User: The target is the transcriptional regulatory protein BtsR from Bacteroidota, possibly just one domain of it: MKALIIEDEGAARRRLESFVNDHSDLDLIGSASSGSEAIKLIDSTDSDILLMDIQLKDMTSFEVLNEIKEEYKGTIIFITAYNHFAVKAFEVFALDYVLKPYSEERLFQAVNRSLKHRNPPTKEMYAILESLHFPNKICIPEGKTSHLFENDQIEWIKADGYYCEIHTVEGTMRLIRILLKEVHHLLPDNFIRISRSVVLNKKFVSSFRSDTSETTFVLKSGKEFIGKKSYYNP

The starting design is an 82-residue minibinder: SNDRTMTKEQQDLLKDLLAEIDEAIAELKKNGADPKDIKELEDLVKRIRSTSYSEKLKIFYLLFKLVFLVERVMKEVAEMNQ

The predicted pose of the binder on its target:
């Protein structure tokens, strides 16, 4: 089994390298000390197993897995400082893990368990995990691609058939193949659905006025949207 | 798309985990956790339980949001009670 190690802390990385080198079933073919190095390493090699720290100095390992050219088909073992419940959530979705601090025995057991179960998560799942680590970031999946935004970058979103128009405060627009209902599930609480076709970022609402059935929202940019009270949900 | 429905094994593991989290929430209430945090935890559990198993990605999002919040609240309560 050809192994890669992705770990930014030098002593921890050398400990993992020593572990892999001591096991006859694993062949260490490279290691990376940053997420950007990891992307290049994974894309340029043919590995069977990744040993990845979740938090790297420049990005998370979830972002690494989202940015590589192809979905990783081998076994992934996450090394994490998360507690009991997060670890069990990983188990629900067949994500393999080793909790820090780890013993050689626990790392060995995790590797052996992982070699028996090959059901890697999708890039969509990794993009979601990335968005949850950075509460100011929003990840919108589109097939095998994930679109990252800052929370305060998105001004409003409009449904257009099977697509959503993501309108930014800079005046740019990205068209993403996703239903408005689905994207709304991925958005923080400052995004409100005001109609069948429109979601607003409350941060950019400057004023609103209501009557019996409608509310007019005025954005700081001067744009106006009419919301229906049947969709408006505080 | 890849299998959008949770397997029976995943469903069973999820049910067991949510039962453990219900117990943790009850303990956090007893130990003085912020009522706003408790309400958010309870709302997330309710949303997961009301989500169809055919919406695997939605359950994935809600579950990880829940467990990260439980971890944060548990740490805060532990620090408060030391």
């Amino acid at each position: 089994m050809k192994a890669l190690i992705i770990e930014d802390e030098g002593a921890a990385r050398r400990r993992l390298e020593s572990f892999v080198n001591d096991h006859s079933d694993l062949d260490l073919i490279g290691s990376a000390s940053s997420g950007s190095e990891a992307i290049k390493l994974i894309d340029s090699t043919d590995s069977d197993i990744l040993l990845m720290d979740i938090q790297l100095k420049d990005m998370t390992s979830f972002e690494v897995l989202n940015e590589i050219k192809e979905e990783y088909k081998g076994t992934i073992i996450f090394i994490t400082a998360y507690n009991h419940f997060a670890v069990k959530a990983f188990e629900v979705f067949a994500l393999d893990y080793v909790l820090k601090p780890y013993s050689e025995e626990r790392l060995f057991q995790a590797v052996n368990r992982s070699l028996k179960h090959r059901n890697p998560p999708t890039k969509e799942m990794y993009a979601i995990l990335e968005s949850l680590h950075f509460p100011n970031k929003i990840c919108i999946p589109e097939g095998k691609t994930s679109h990252l935004f800052e929370n305060d970058q998105i001004e409003w979103i409009k449904a257009d058939g099977y697509y959503c128009e993501i309108h930014t405060v800079e005046g740019t627009m990205r068209l993403i193949r996703i239903l408005l209902k689905e994207v709304h599930h991925l958005l923080p609480d400052n995004f409100i659905r005001i109609s069948r076709s429109v979601v607003l970022n409350k941060k950019f609402v400057s004023s609103f006025r209501s009557d019996t059935s409608e509310t007019t929202f005025v954005l700081k940019s001067g744009k106006e949207f009419i919301g229906k009270k049947s969709y408006y949900n505080p | 798309s890849n299998d959008r429905t949770m397997t029976k094994e995943q469903q069973d593991l999820l049910k067991d985990l949510l039962a453990e989290i219900d117990e943790a929430i009850a303990e956090l209430k007893k130990n003085g956790a912020d009522p706003k945090d408790i309400k958010e935890l309870e709302d997330l559990v309710k949303r997961i339980r009301s989500t169809s198993y055919s919406e695997k990605l939605k359950i994935f999002y809600l579950l990880f949001k829940l467990v990260f919040l439980v971890e944060r609240v548990m740490k805060e309560v532990a620090e408060m009670n030391q």

How does it sit?

Model: Binder helices 1 and 3 lie against a largely hydrophobic, helical surface of the target. Helix 1 meets target His84, Phe85, Lys88, Ala89 and Val92, while helix 3 also reaches Phe90, Phe93, Met125, Ile128, Leu129 and Leu132. Every structure here, like every gain, loss or tie, is a computational estimate rather than a measurement.

User: The first step makes L13K and E71D. Binder Leu13 touches target Val92, and Glu71 touches target Asn83. True or false: these substitutions cost some binding.

Model: False; predicted binding is retained, and the start remains the incumbent, the best design so far. Lys13 still meets Val92, probably through its hydrocarbon stem. Asp71 hydrogen-bonds to Asn83, without a net benefit.

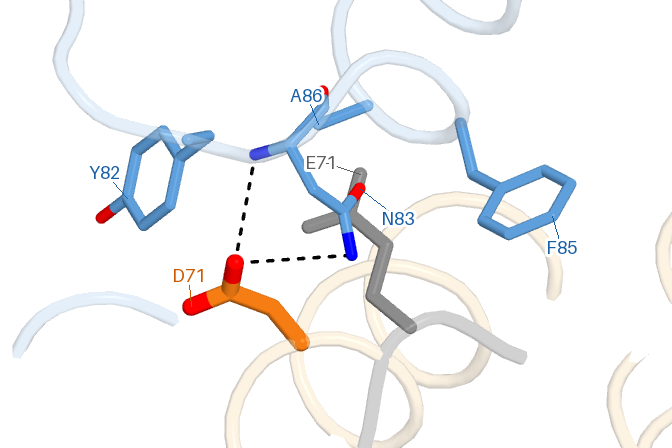
E71D near target Tyr82, Asn83, Phe85 and Ala86, with the old side chain gray, the new one orange and target residues blue. In every panel, a dashed line is a polar contact in that particular model; the description keeps to bonds found in a majority of the models.

User: Does pairing E71D with N2H leave binding intact? Binder Asn2 has no steady partner.

Model: Yes, essentially untouched in the prediction, so neither is kept. His2 also finds no partner. Asp71 again bonds to target Asn83, perhaps only replacing an equally useful contact.

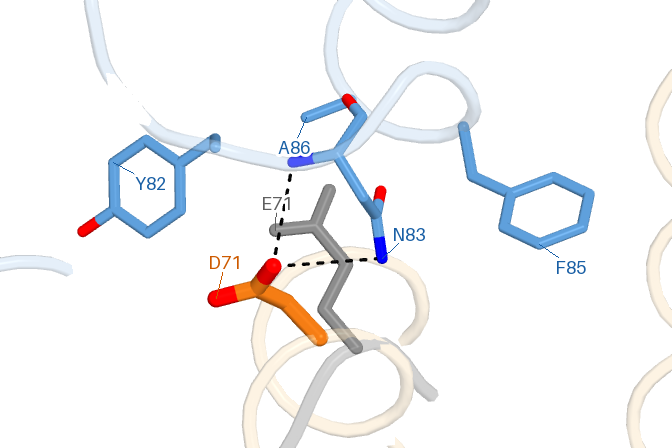
E71D beside target Tyr82, Asn83, Phe85 and Ala86.

User: Binder Phe60 lies against target Phe93, Leu95, Met125, Ile128 and Leu129. Is binding lower or higher after F60L, together with E71L beside target Asn83?

Model: Lower, as predicted, so both are dropped. Leu71 still touches Asn83, but Leu60 loses Leu95 and Leu129. The smaller side chain may underfill this hydrophobic pocket, though either substitution could contribute.

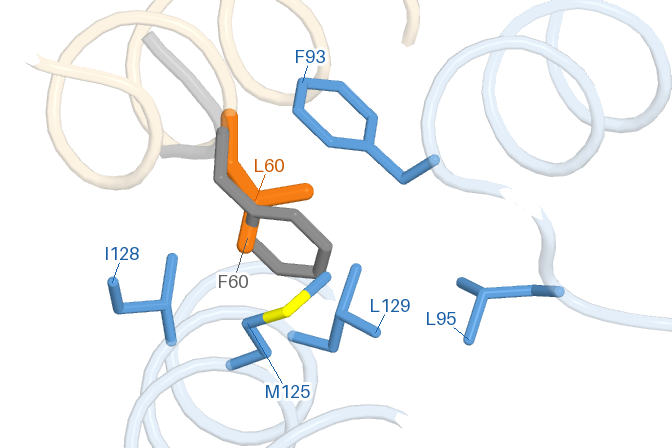
F60L among target Phe93, Leu95, Met125, Ile128 and Leu129.

User: Binder Arg4 only grazes target Glu182, and Asn2 is free. After N2P and R4A, does the binder bind more or less avidly?

Model: Apparently neither; modelled binding looks unchanged, and the incumbent stays. Pro2 touches target Thr122 and Ala4 has no steady contact. This loop seems to contribute little in this design.

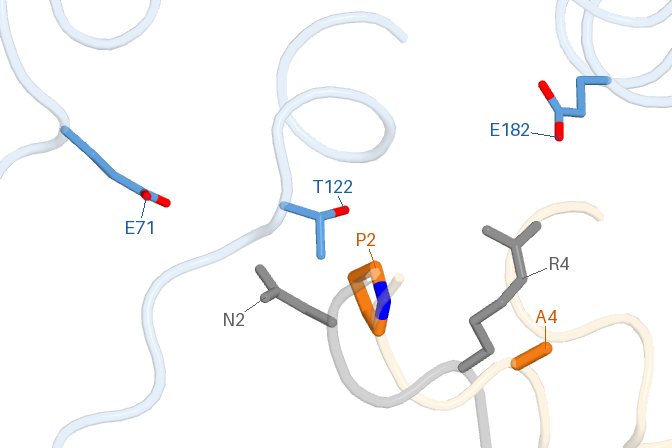
N2P and R4A with target Glu71, Thr122 and Glu182.

User: Binder Leu17 rests on target Lys88 and Ala89, while Glu20 pairs with Lys88 and hydrogen-bonds to His84. True or false: L17E with E20N costs binding.

Model: False; computed binding holds, though neither is adopted. Glu17 touches target Phe85, and Asn20 only brushes Phe85 and Lys88. The lost salt bridge appears dispensable, possibly because water competes for it.

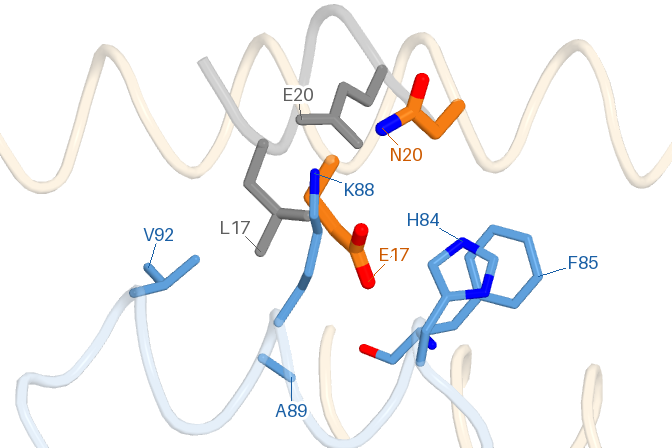
L17E and E20N facing target His84, Phe85, Lys88, Ala89 and Val92.

User: Binder Phe64 contacts target Ala89, Phe90 and Leu129, and Met74 contacts target Phe85. Do F64V and M74L leave binding intact?

Model: No, they are predicted to impair it and are discarded. Leu74 keeps Phe85, but Val64 trades the ring's partners for target Leu132. Lost hydrophobic packing at 64 is the likelier cause.

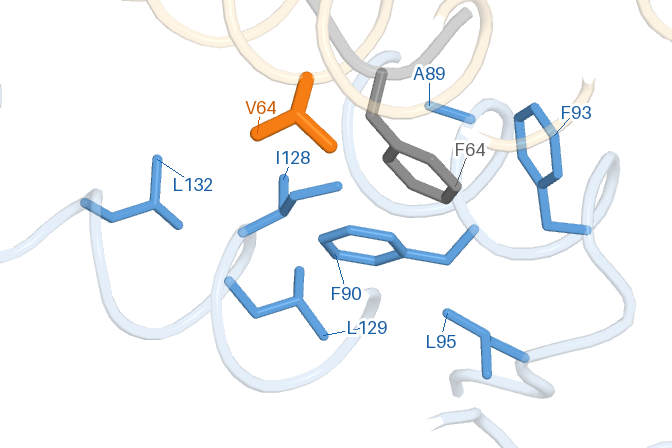
F64V with target Ala89, Phe90, Phe93, Leu95, Ile128, Leu129 and Leu132.

User: Is binding lower or higher after L13K and M74Q, where the old residues touch target Val92 and Phe85 respectively?

Model: Neither; the estimate is essentially the same, and the incumbent stands. Lys13 keeps Val92, while Gln74 swaps Phe85 for a hydrogen bond to target Asn83. Both positions seem peripheral enough to accept polar residues.

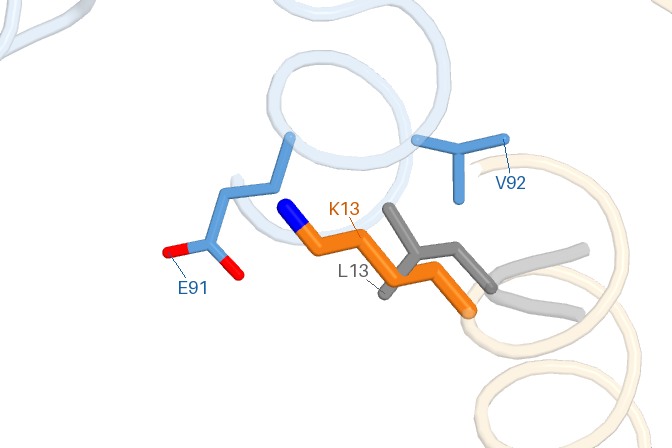
L13K beside target Glu91 and Val92.

User: Binder Lys56 touches target Phe93 and Met125, and Leu63 touches target Ala89, Val92 and Phe93. After K56Y and L63T, is binding more or less avid?

Model: More avid, the prediction suggests, and this becomes the incumbent. Tyr56 keeps both partners, and Thr63 retains only Phe93. Binder Ile59 now reaches Phe93 too, and Arg4 bonds to the backbone of target Pro120. An aromatic ring may suit this greasy patch better than lysine, but the two effects cannot be separated.

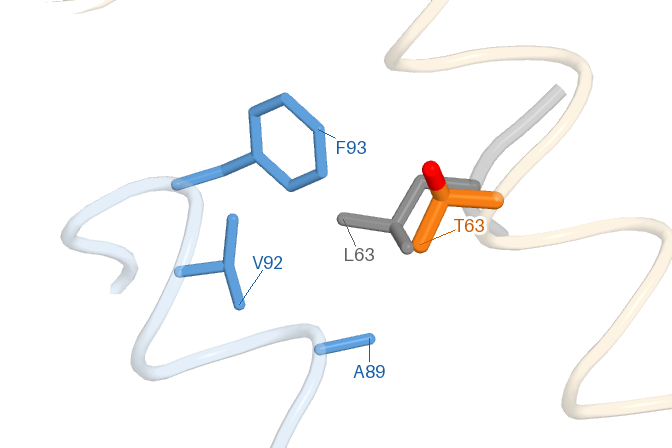
L63T facing target Ala89, Val92 and Phe93.

User: Binder Phe68 meets target Tyr82, Ala86 and Leu132, and Val70 meets target Phe85. True or false: F68L with V70I costs binding.

Model: False; binding is expected to be retained, and the incumbent is unchanged. Ile70 keeps Phe85, while Leu68 only skims Tyr82 and Leu132. The ring at 68 seems inessential, unless the larger Ile70 compensates.

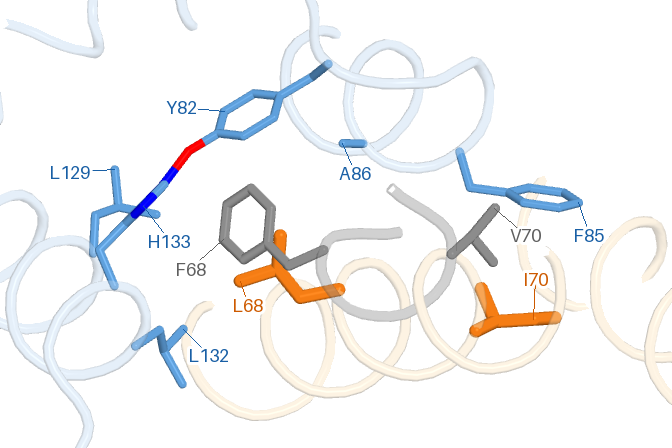
F68L and V70I with target Tyr82, Phe85, Ala86, Leu129, Leu132 and His133.

User: Binder Thr63 sits on target Phe93, and Lys65 on target Leu132. Do T63R and K65Y leave binding intact?

Model: No, predicted binding falls sharply, and both are rejected. The binder cannot be placed reliably, so the new contacts are unknown. A long, charged arginine plausibly fits poorly against Phe93, though Tyr65 may share the blame.

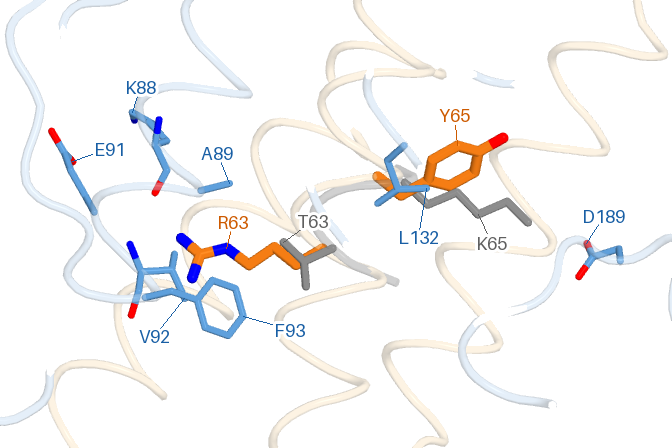
T63R and K65Y laid onto the earlier design's pose, near target Ala89, Val92, Phe93, Leu132 and Asp189.

User: Binder Tyr56 covers target Phe93 and Met125, and Phe64 now contacts target Ala89, Phe90, Phe93, Leu95 and Leu129. Is binding lower or higher after Y56Q and F64E?

Model: Far lower by computation, so the incumbent stays. No trustworthy arrangement emerges. Burying a carboxylate among hydrophobic residues is probably costly, and losing the ring at 56 may add to it.

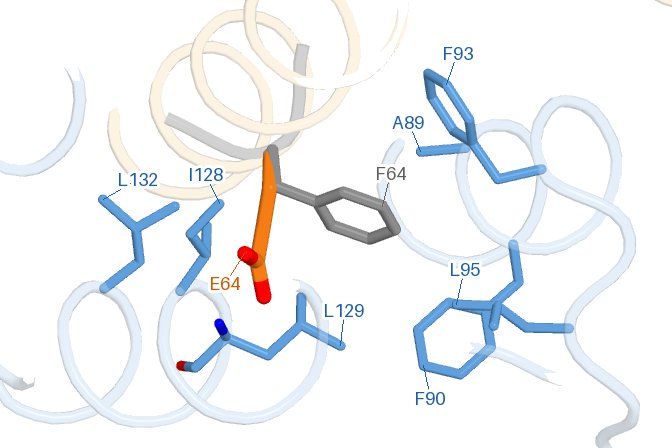
F64E laid onto the earlier design's pose, among target Ala89, Phe90, Phe93, Leu95, Ile128, Leu129 and Leu132.

User: Binder Lys58 touches target His185, and Glu71 touches target Asn83. After K58D and E71D, does the binder bind more or less avidly?

Model: More avidly, it seems from the model, and both are carried forward. Asp58 forms a salt bridge with target Lys181 and a hydrogen bond with His185. Binder Glu55 also pairs with Lys181, and Asp71 bonds to Asn83. Since earlier steps containing E71D tie, the charge reversal near Lys181 is the likelier source.

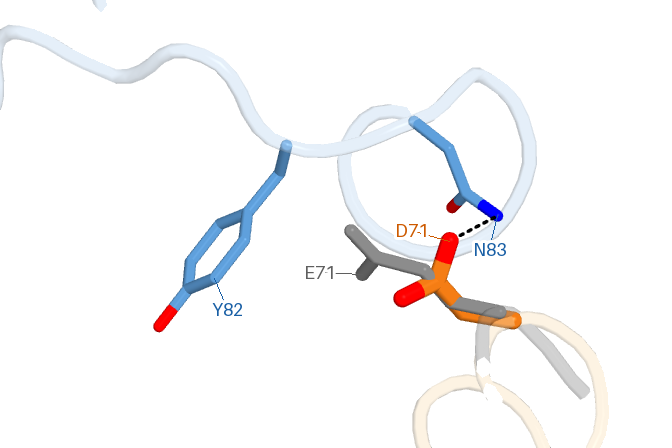
E71D beside target Tyr82 and Asn83.

User: Binder Lys65 touches target Leu132 and now pairs with Asp189. Phe68 contacts target Tyr82, Ala86, Leu129, Leu132 and His133. True or false: K65H with F68Y costs binding.

Model: True, predicted binding drops, and neither is kept. His65 retains only Leu132, while Tyr68 touches Leu132 and hydrogen-bonds to Tyr82. The salt bridges to target Asp189 and Lys181 disappear. Given the earlier tolerance of Leu68, those losses may matter more than the thinner packing.

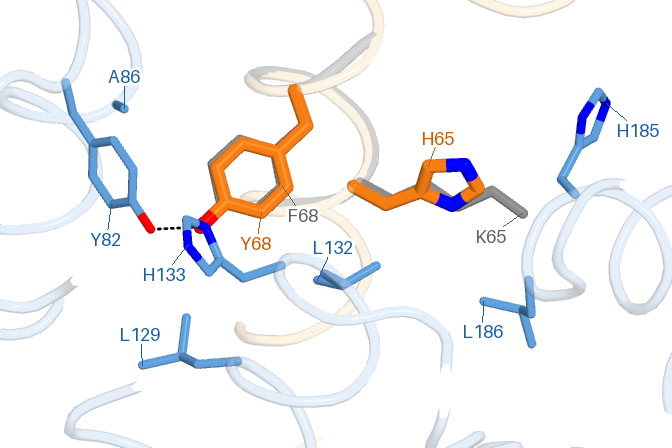
F68Y and K65H with the old binder laid onto the new pose, near target Tyr82, Ala86, Leu129, Leu132, His133 and His185.

User: Binder Asp58 engages target Lys181 and His185, and Thr63 touches target Phe93. Do D58S and T63I leave binding intact?

Model: No, the computed loss is large, and both are dropped. Ser58 has no steady partner, while Ile63 touches target Ala89 and Phe93. Losing the aspartate's bonds probably hurts, but earlier designs manage with Lys58 and Leu63, so the contacts do not fully explain the size of the fall.

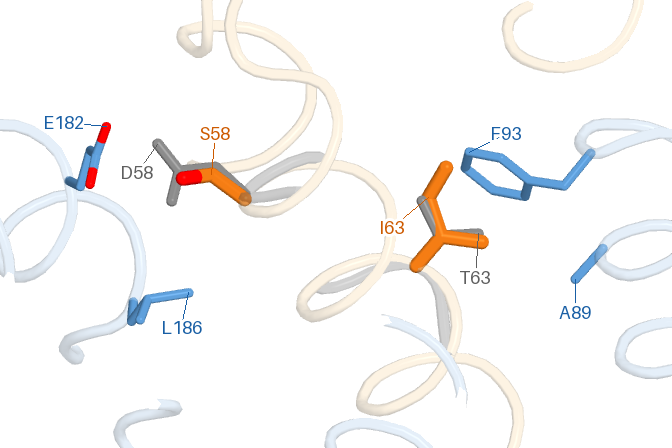
T63I and D58S with the old binder laid onto the new pose, near target Ala89, Phe93, Glu182 and Leu186.

User: Binder Asn2 now hydrogen-bonds to target Glu182, and Phe60 contacts target Phe93, Met125, Ile128 and Leu129. Is binding lower or higher after N2H and F60W?

Model: Higher, by prediction, giving a new incumbent. His2 has no steady contact. Trp60 keeps the old partners, adds target Leu95 and Pro121, and hydrogen-bonds to the Met125 backbone. The larger ring probably fills the pocket better, consistent with the decline seen with Leu60.

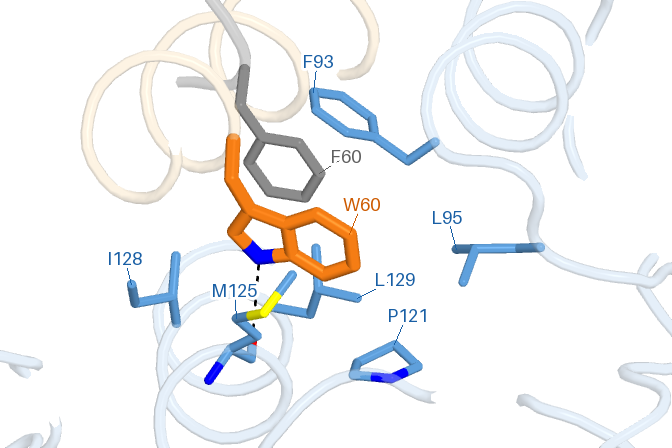
F60W among target Phe93, Leu95, Pro121, Met125, Ile128 and Leu129.

User: Binder Leu57 lies on target Met125 and Ile128, and Val67 on target Phe85, Ala86 and Ala89. After L57Y and V67W, is binding more or less avid?

Model: Much less avid in the model, so both are discarded. Tyr57 keeps Met125 and bonds to target Thr122 but loses Ile128. Trp67 keeps Ala86 and shifts toward target Tyr82 and Phe90. It may be too bulky for a close approach to the alanines, although Tyr57 could also contribute.

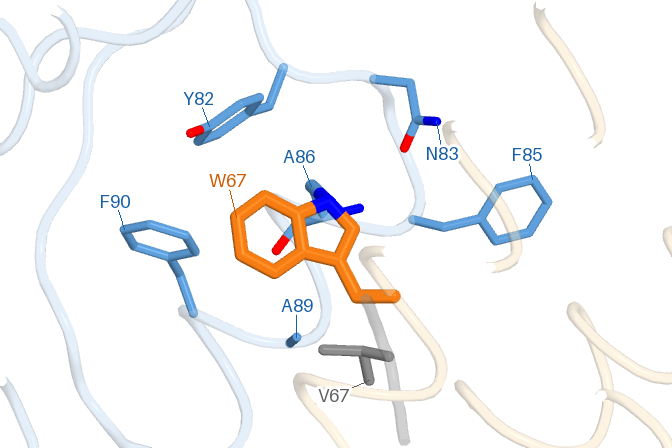
V67W with target Tyr82, Asn83, Phe85, Ala86, Ala89 and Phe90.

User: Binder Arg4 bonds to the target Pro120 backbone and touches Met125, while Leu14 grazes target Val92. True or false: R4D with L14F costs binding.

Model: True, predicted binding weakens, and the incumbent stays. Phe14 settles on Val92, but Asp4 has no steady contact. Arg4, replaceable when scarcely engaged, may matter now that it has partners, though Phe14 could also disturb helix 1.

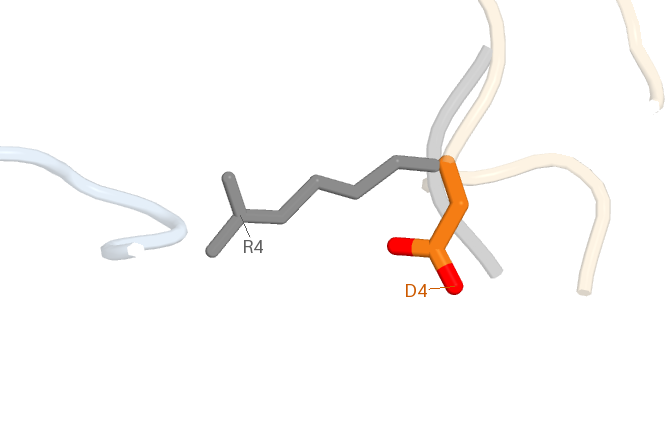
R4D with the old binder laid onto the new pose, and no target residue close enough to draw.

User: Which design is best overall?

Model: The one carrying N2H, K56Y, K58D, F60W, L63T and E71D. Its interface is confidently modelled, and it is predicted to bind far better than the start: SHDRTMTKEQQDLLKDLLAEIDEAIAELKKNGADPKDIKELEDLVKRIRSTSYSEYLDIWYLTFKLVFLVDRVMKEVAEMNQ

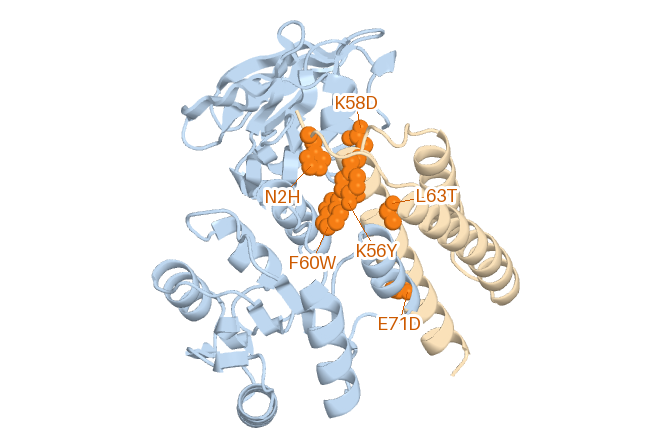
The final complex, with the target pale blue, the binder pale orange and side chains that differ from the start as orange spheres.

User: What does this target want from a binder?

Model: The predictions favor an aromatic core on binder helix 3: Trp60 in the pocket between target Phe93 and Leu129, Phe64 against target Ala89 and Phe90, and Tyr56 over target Phe93 and Met125. Beside it they favor compact Thr63 and Val67, with Leu57 on target Ile128.

At the rim, they favor binder Asp58, Lys65 and Arg4, although the salt bridges of the first two are not steady features of the final model. Binder positions 13, 17, 20 and 74 tolerate polar replacements.

They disfavor shrinking 60 or 64, placing charge at 63 or 64, and adding bulk at 57 and 67. Because the substitutions come in pairs, each single-position preference remains an inference.